The target was an Hcp1 family type VI secretion system effector.

Target sequence: MASGDMFLKIEGARMGPIKGEAQDTQHKDEIDIHSWTWGMQGNASATATAGGRTGGASQVSVSELIVSKSFDRASTALLVALRSNEQIKRAVLTARKAGGAKAVEFLVITMENARIRSVELSGTGGGDDPVREQVAISFQKIAIEYRGQESSGGGNAVSRFETDVTPNS

Starting minibinder sequence: HSGPLTAKELAEIFELVNRILDRVEEGIKRGRTQKELEEDEELMNLIIELNRKGFSEEDALDPKEFIKLLRKLLQ

All structures here were modeled, and every effect on binding is a prediction, not a measurement.

The first design changed the binder's L to K at position 21, and computed binding went down sharply. In helix 1, L21 had rested against target V80 and R83, whereas the lysine variant could not be placed reliably. A positive charge probably fitted poorly between a hydrophobic valine and an arginine. The starting sequence remained the working design.

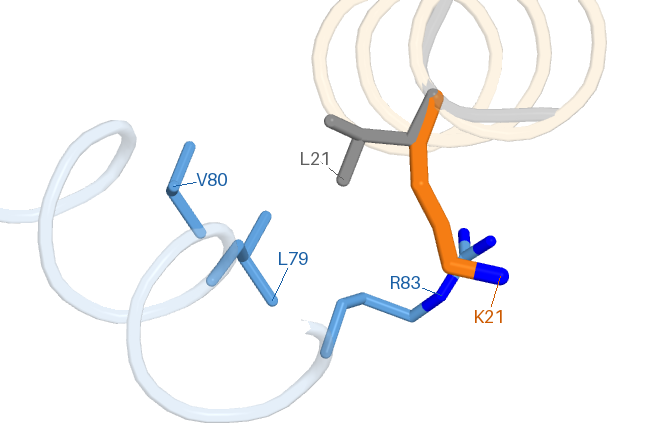
L to K at position 21, overlaid on the earlier pose, with the old side chain gray, the new one orange, and target L79, V80 and R83 blue. Each close-up shows one of several predicted models, with close polar atoms joined by dashes; the discussion ignores those that don't recur across predictions.

Pairing N to S at position 18 with D to G at position 59 gave far lower predicted affinity. Binder N18, in helix 1, had hydrogen-bonded to target R83, and the loop residue D59 had formed a salt bridge with target R73. No convincing binding arrangement remained. Serine has less reach and glycine has no charge, so either mutation could have been responsible.

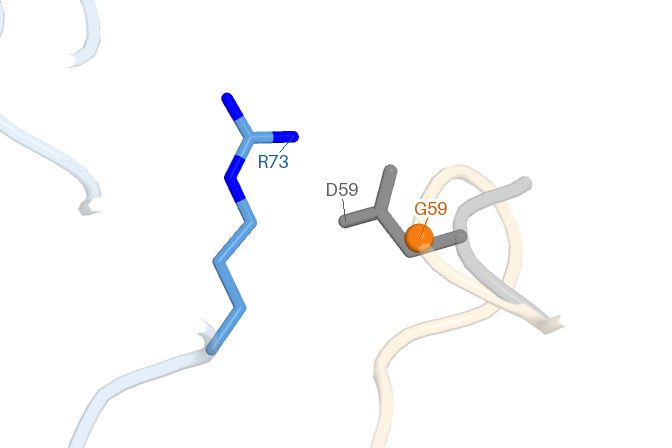
D to G at position 59, beside target R73.

Changing L to S at position 74 was computed to be unfavorable. This helix 4 leucine had lain against target S84, and without it the binder's placement was uncertain. A small polar side chain presumably could not cover the same surface.

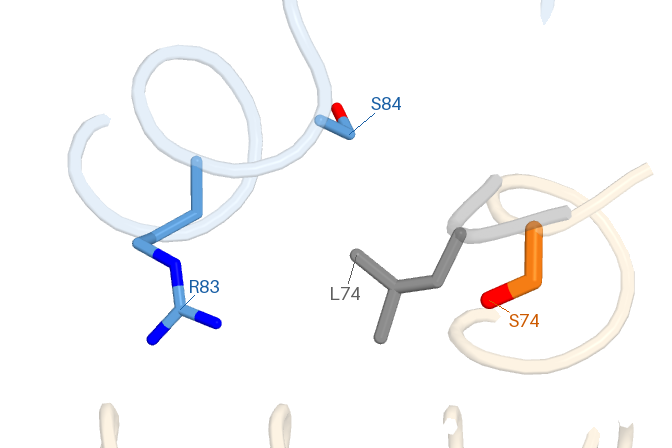
L to S at position 74, with target R83 and S84.

With K to E at position 72 and L to D at position 73, computed binding fell steeply. Both helix 4 residues had touched target R14, and L73 had also met target M15. The variant yielded no dependable complex. Acids might seem suited to an arginine, but the original contacts probably relied on nonpolar packing, which aspartate in particular supplies poorly.

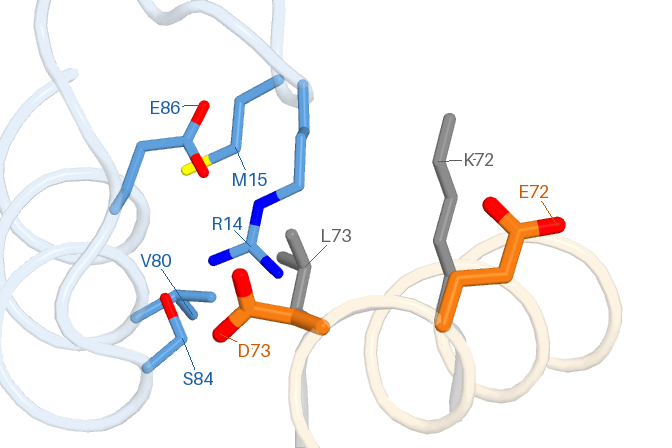
K to E at position 72 and L to D at position 73, overlaid on the earlier pose near target R14, M15, V80, S84 and E86.

The next design combined F to Y at position 14 with F to S at position 55, and predicted affinity was higher. In helix 1, Y14 kept the ring's contacts with target L79, V119 and L121 and added a hydrogen bond to target E133. The loop residue F55 had only grazed target R73 and T76, and serine made no lasting contact. The new hydrogen bond was a plausible cause, although neither mutation was tested alone. Both entered the working design.

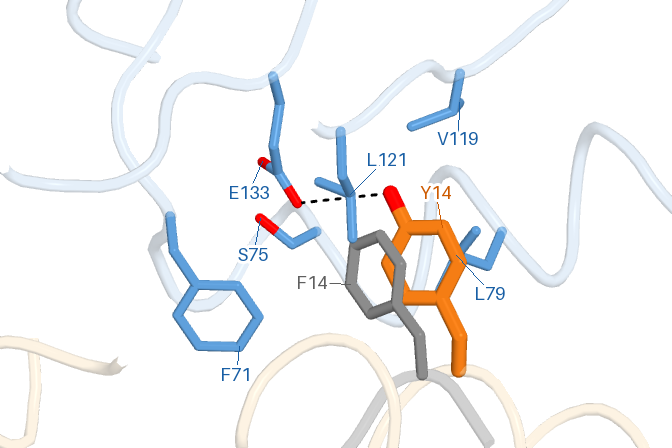
F to Y at position 14, among target F71, L79, V119, L121 and E133.

Mutating L to F at position 5 was computed to be favorable. This loop position contacted target F71 both before and after. With no new partner to explain the gain, one possibility was that an aromatic ring fitted the target's ring better than leucine had. F5 was carried forward.

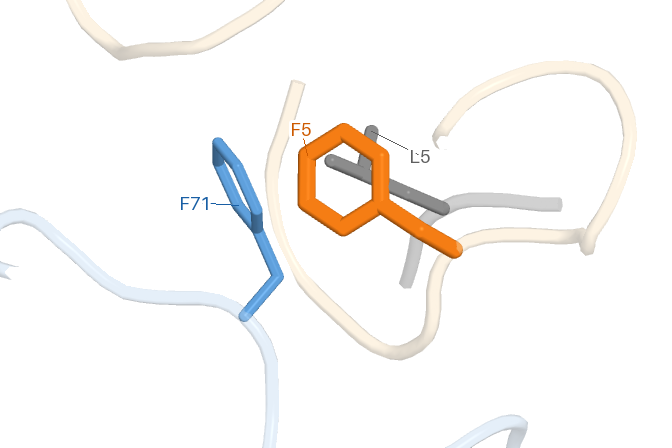
L to F at position 5, next to target F71.

Predicted affinity was much lower after L to Y at position 73. In the working design, this leucine lay against target R14 and M15 and made a backbone hydrogen bond to R14. The tyrosine variant had no trustworthy fit. Together with the earlier aspartate variant, this suggested a site suited to a moderately sized aliphatic side chain.

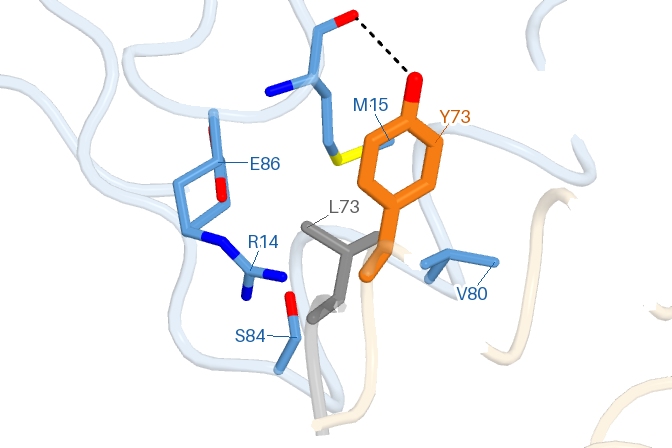
L to Y at position 73, with target R14, M15, V80, S84 and E86.

Introducing L to P at position 21 and D to P at position 59 sent computed binding far down. The mutations removed the side chains that had met target V80 and R83 and paired with target R73, leaving no well-defined complex. Proline lacks a backbone amide hydrogen and may also have distorted helix 1, but these effects could not be separated.

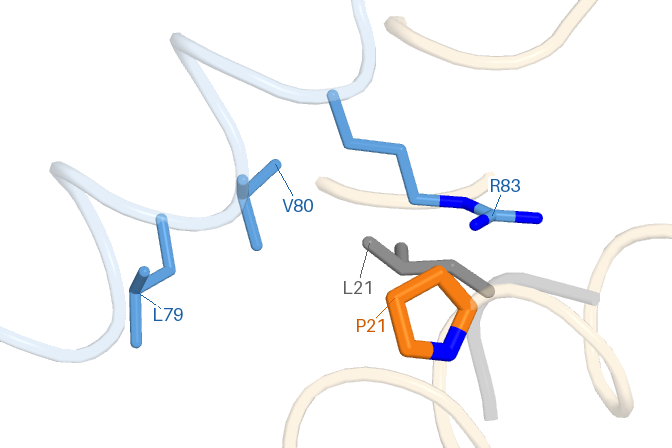
L to P at position 21, near target L79, V80 and R83.

After L to A at position 10, computed binding went up. The helix 1 leucine had touched target F71, L121 and V131, and alanine retained F71 and L121. Elsewhere, binder F5 gained a backbone-to-backbone hydrogen bond with target V131, binder Y14 reached target F71, and binder V17 reached target T76. Binder D59 no longer sat near the like-charged target E21, although binder K72 lost a hydrogen bond to the backbone of target R14. The smaller side chain apparently let its neighbors settle closer. A10 joined the working design.

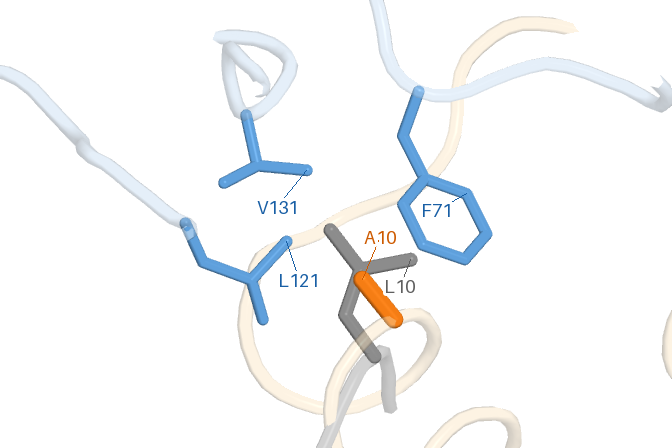
L to A at position 10, facing target F71, L121 and V131.

The combination of P to E at position 4 and N to Y at position 18 was computed to be strongly unfavorable. The loop proline had leaned on target P130, while glutamate found no steady partner. Y18 touched target L79 but gave up the asparagine's hydrogen bond to target R83. Either loss might have outweighed the new contact.

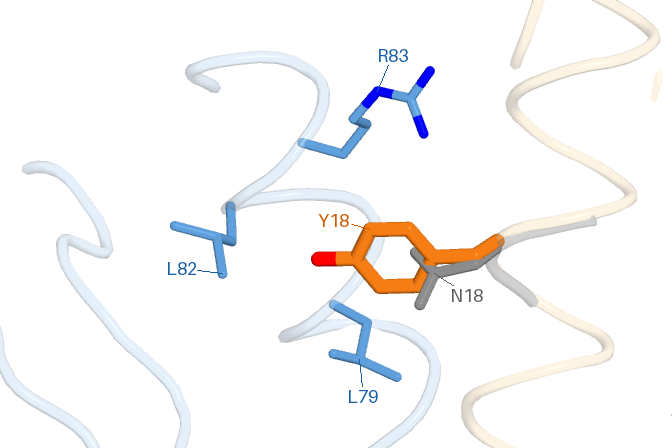
N to Y at position 18, with target L79, L82 and R83.

L to K at position 21 was then made in the updated working design, and predicted affinity was again far lower. Leucine had still been nestled against target V80 and R83, and lysine again left the binder without a reliable placement. The intervening mutations had evidently not made this site tolerant of a positive charge.

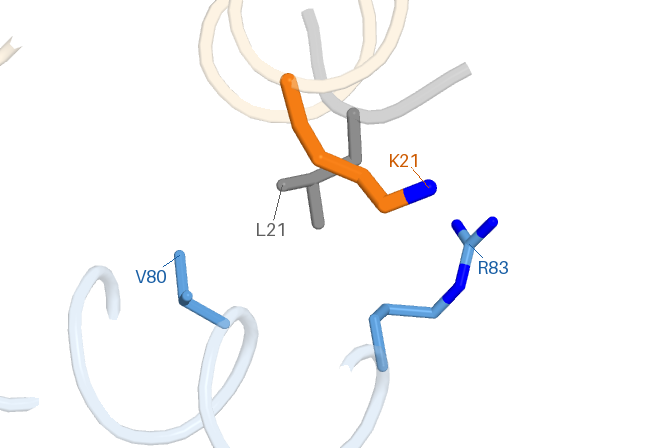
L to K at position 21, beside target V80 and R83.

A design with S to N at position 2 and S to F at position 55 had higher predicted affinity. Neither loop serine had held a steady contact. N2 now touched and hydrogen-bonded to target E21, and the restored F55 lay against target R73 and T76, which it had once only brushed. In addition, binder T6 met target D128, binder L69 met target M15, and binder K72 regained its hydrogen bond to the backbone of target R14. The broader interface probably helped, though neither mutation could be credited alone. Both were kept.

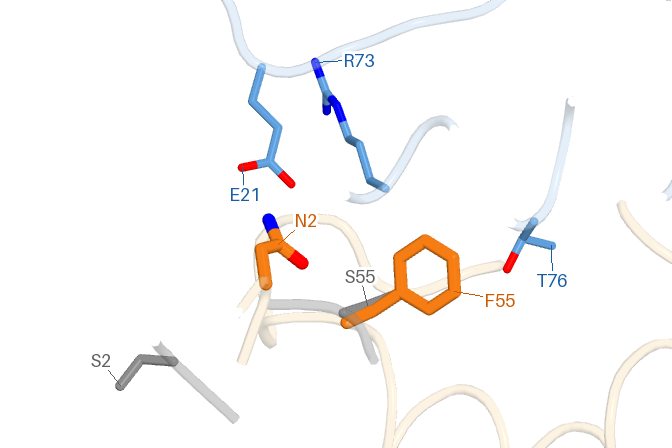
S to N at position 2 and S to F at position 55, with the old binder overlaid on the new pose near target E21, R73 and T76.

Exchanging T to I at position 6 left computed binding essentially unchanged. Both side chains at this loop position touched target D128. Binder N2 lost its contacts with target E21, which hinted that they were not essential. The working design retained T6.

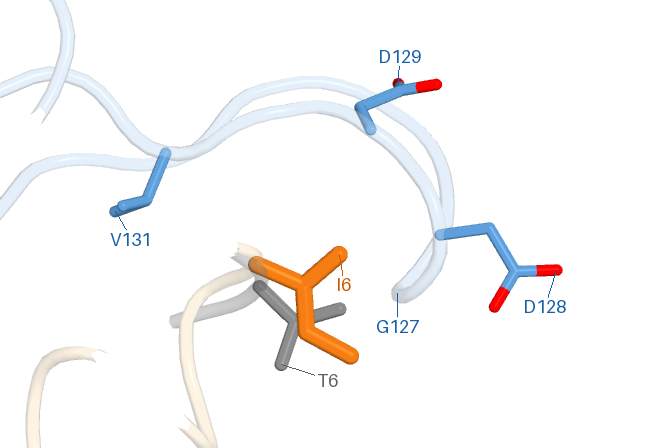
T to I at position 6, alongside target G127, D128, D129 and V131.

Reverting A to L at position 10 was computed to be highly unfavorable. Leucine again reached target V131 as well as F71 and L121, but binder A7 lost its own contact with V131, and binder N2 let go of target E21. This supported the inference that bulk at position 10 held nearby parts of the binder away from the target.

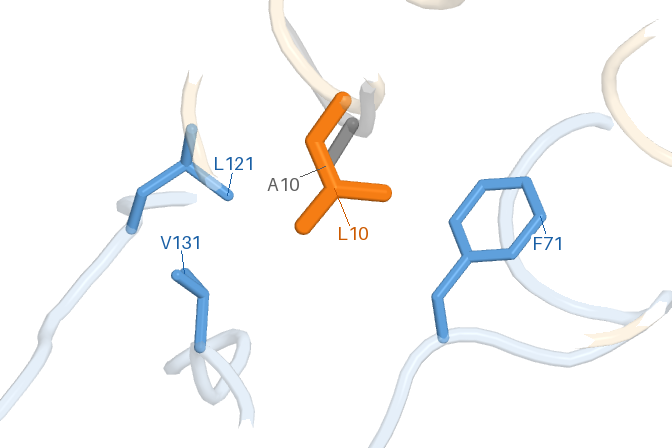
A to L at position 10, facing target F71, L121 and V131.

When F to Y at position 5 was combined with L to A at position 50, computed binding dropped greatly. Y5 preserved the contact with target F71 and the backbone bond with target V131, and also touched target D72. In helix 3, L50 had only skimmed target T76, and alanine made no steady contact. Binder N2 lost target E21, and binder K72 lost its hydrogen bond to target R14. These modest shifts did not clearly explain so large a drop.

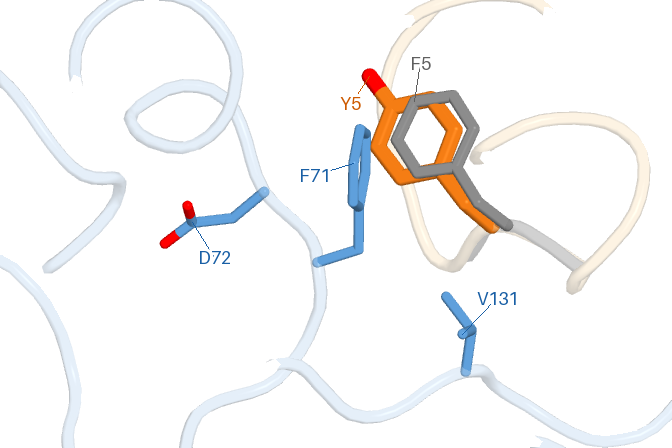
F to Y at position 5, with target F71, D72 and V131.

Making A to E at position 11 together with V to L at position 17 lowered predicted affinity. Both sat in helix 1. Position 11 only brushed target L121 in either form, while L17 added target V80 to the valine's partners, T76 and L79. However, binder N2 lost target E21 and binder F55 lost target R73. The longer side chains may have shifted the binder, and neither was kept.

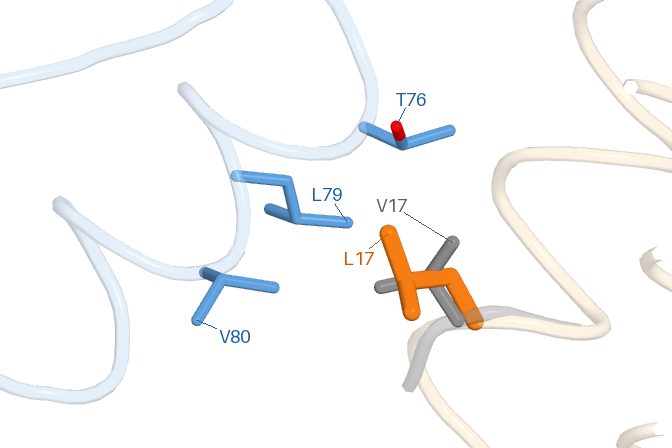
V to L at position 17, near target T76, L79 and V80.

The best design overall carried S to N at position 2, L to F at position 5, L to A at position 10 and F to Y at position 14, with position 55 back at its original F. Its predicted affinity was far higher than that of the starting sequence, and its interface was modeled with confidence.

Final sequence: HNGPFTAKEAAEIYELVNRILDRVEEGIKRGRTQKELEEDEELMNLIIELNRKGFSEEDALDPKEFIKLLRKLLQ

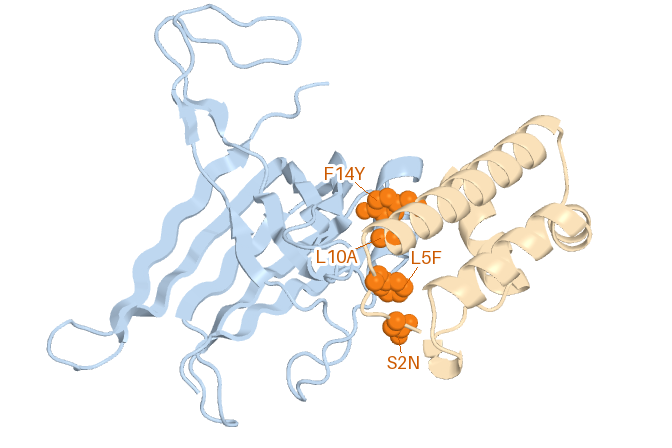
The whole final complex, with the target pale blue, the binder pale orange, and side chains that differ from the start as orange spheres.

Overall, the predictions favored a binder that covered the target's hydrophobic patch around F71, L79, V119 and L121 with aromatic residues at positions 5 and 14 and a small alanine at position 10. Tyrosine at 14 could also reach target E133. Leucines suited binder positions 21, 73 and 74, along target V80, M15 and S84 respectively. Around this core, the favored design met target R83 with N18, D22 and E25, target R73 with F55 and D59, and target E21 with N2, although their individual contributions were not isolated. The predictions argued against lysine at binder position 21, leucine at 10, tyrosine at 73 and serine at 74. Less directly, the paired mutations argued against acids at 72 and 73, proline within helix 1, and removing the polar partners of the target's arginines.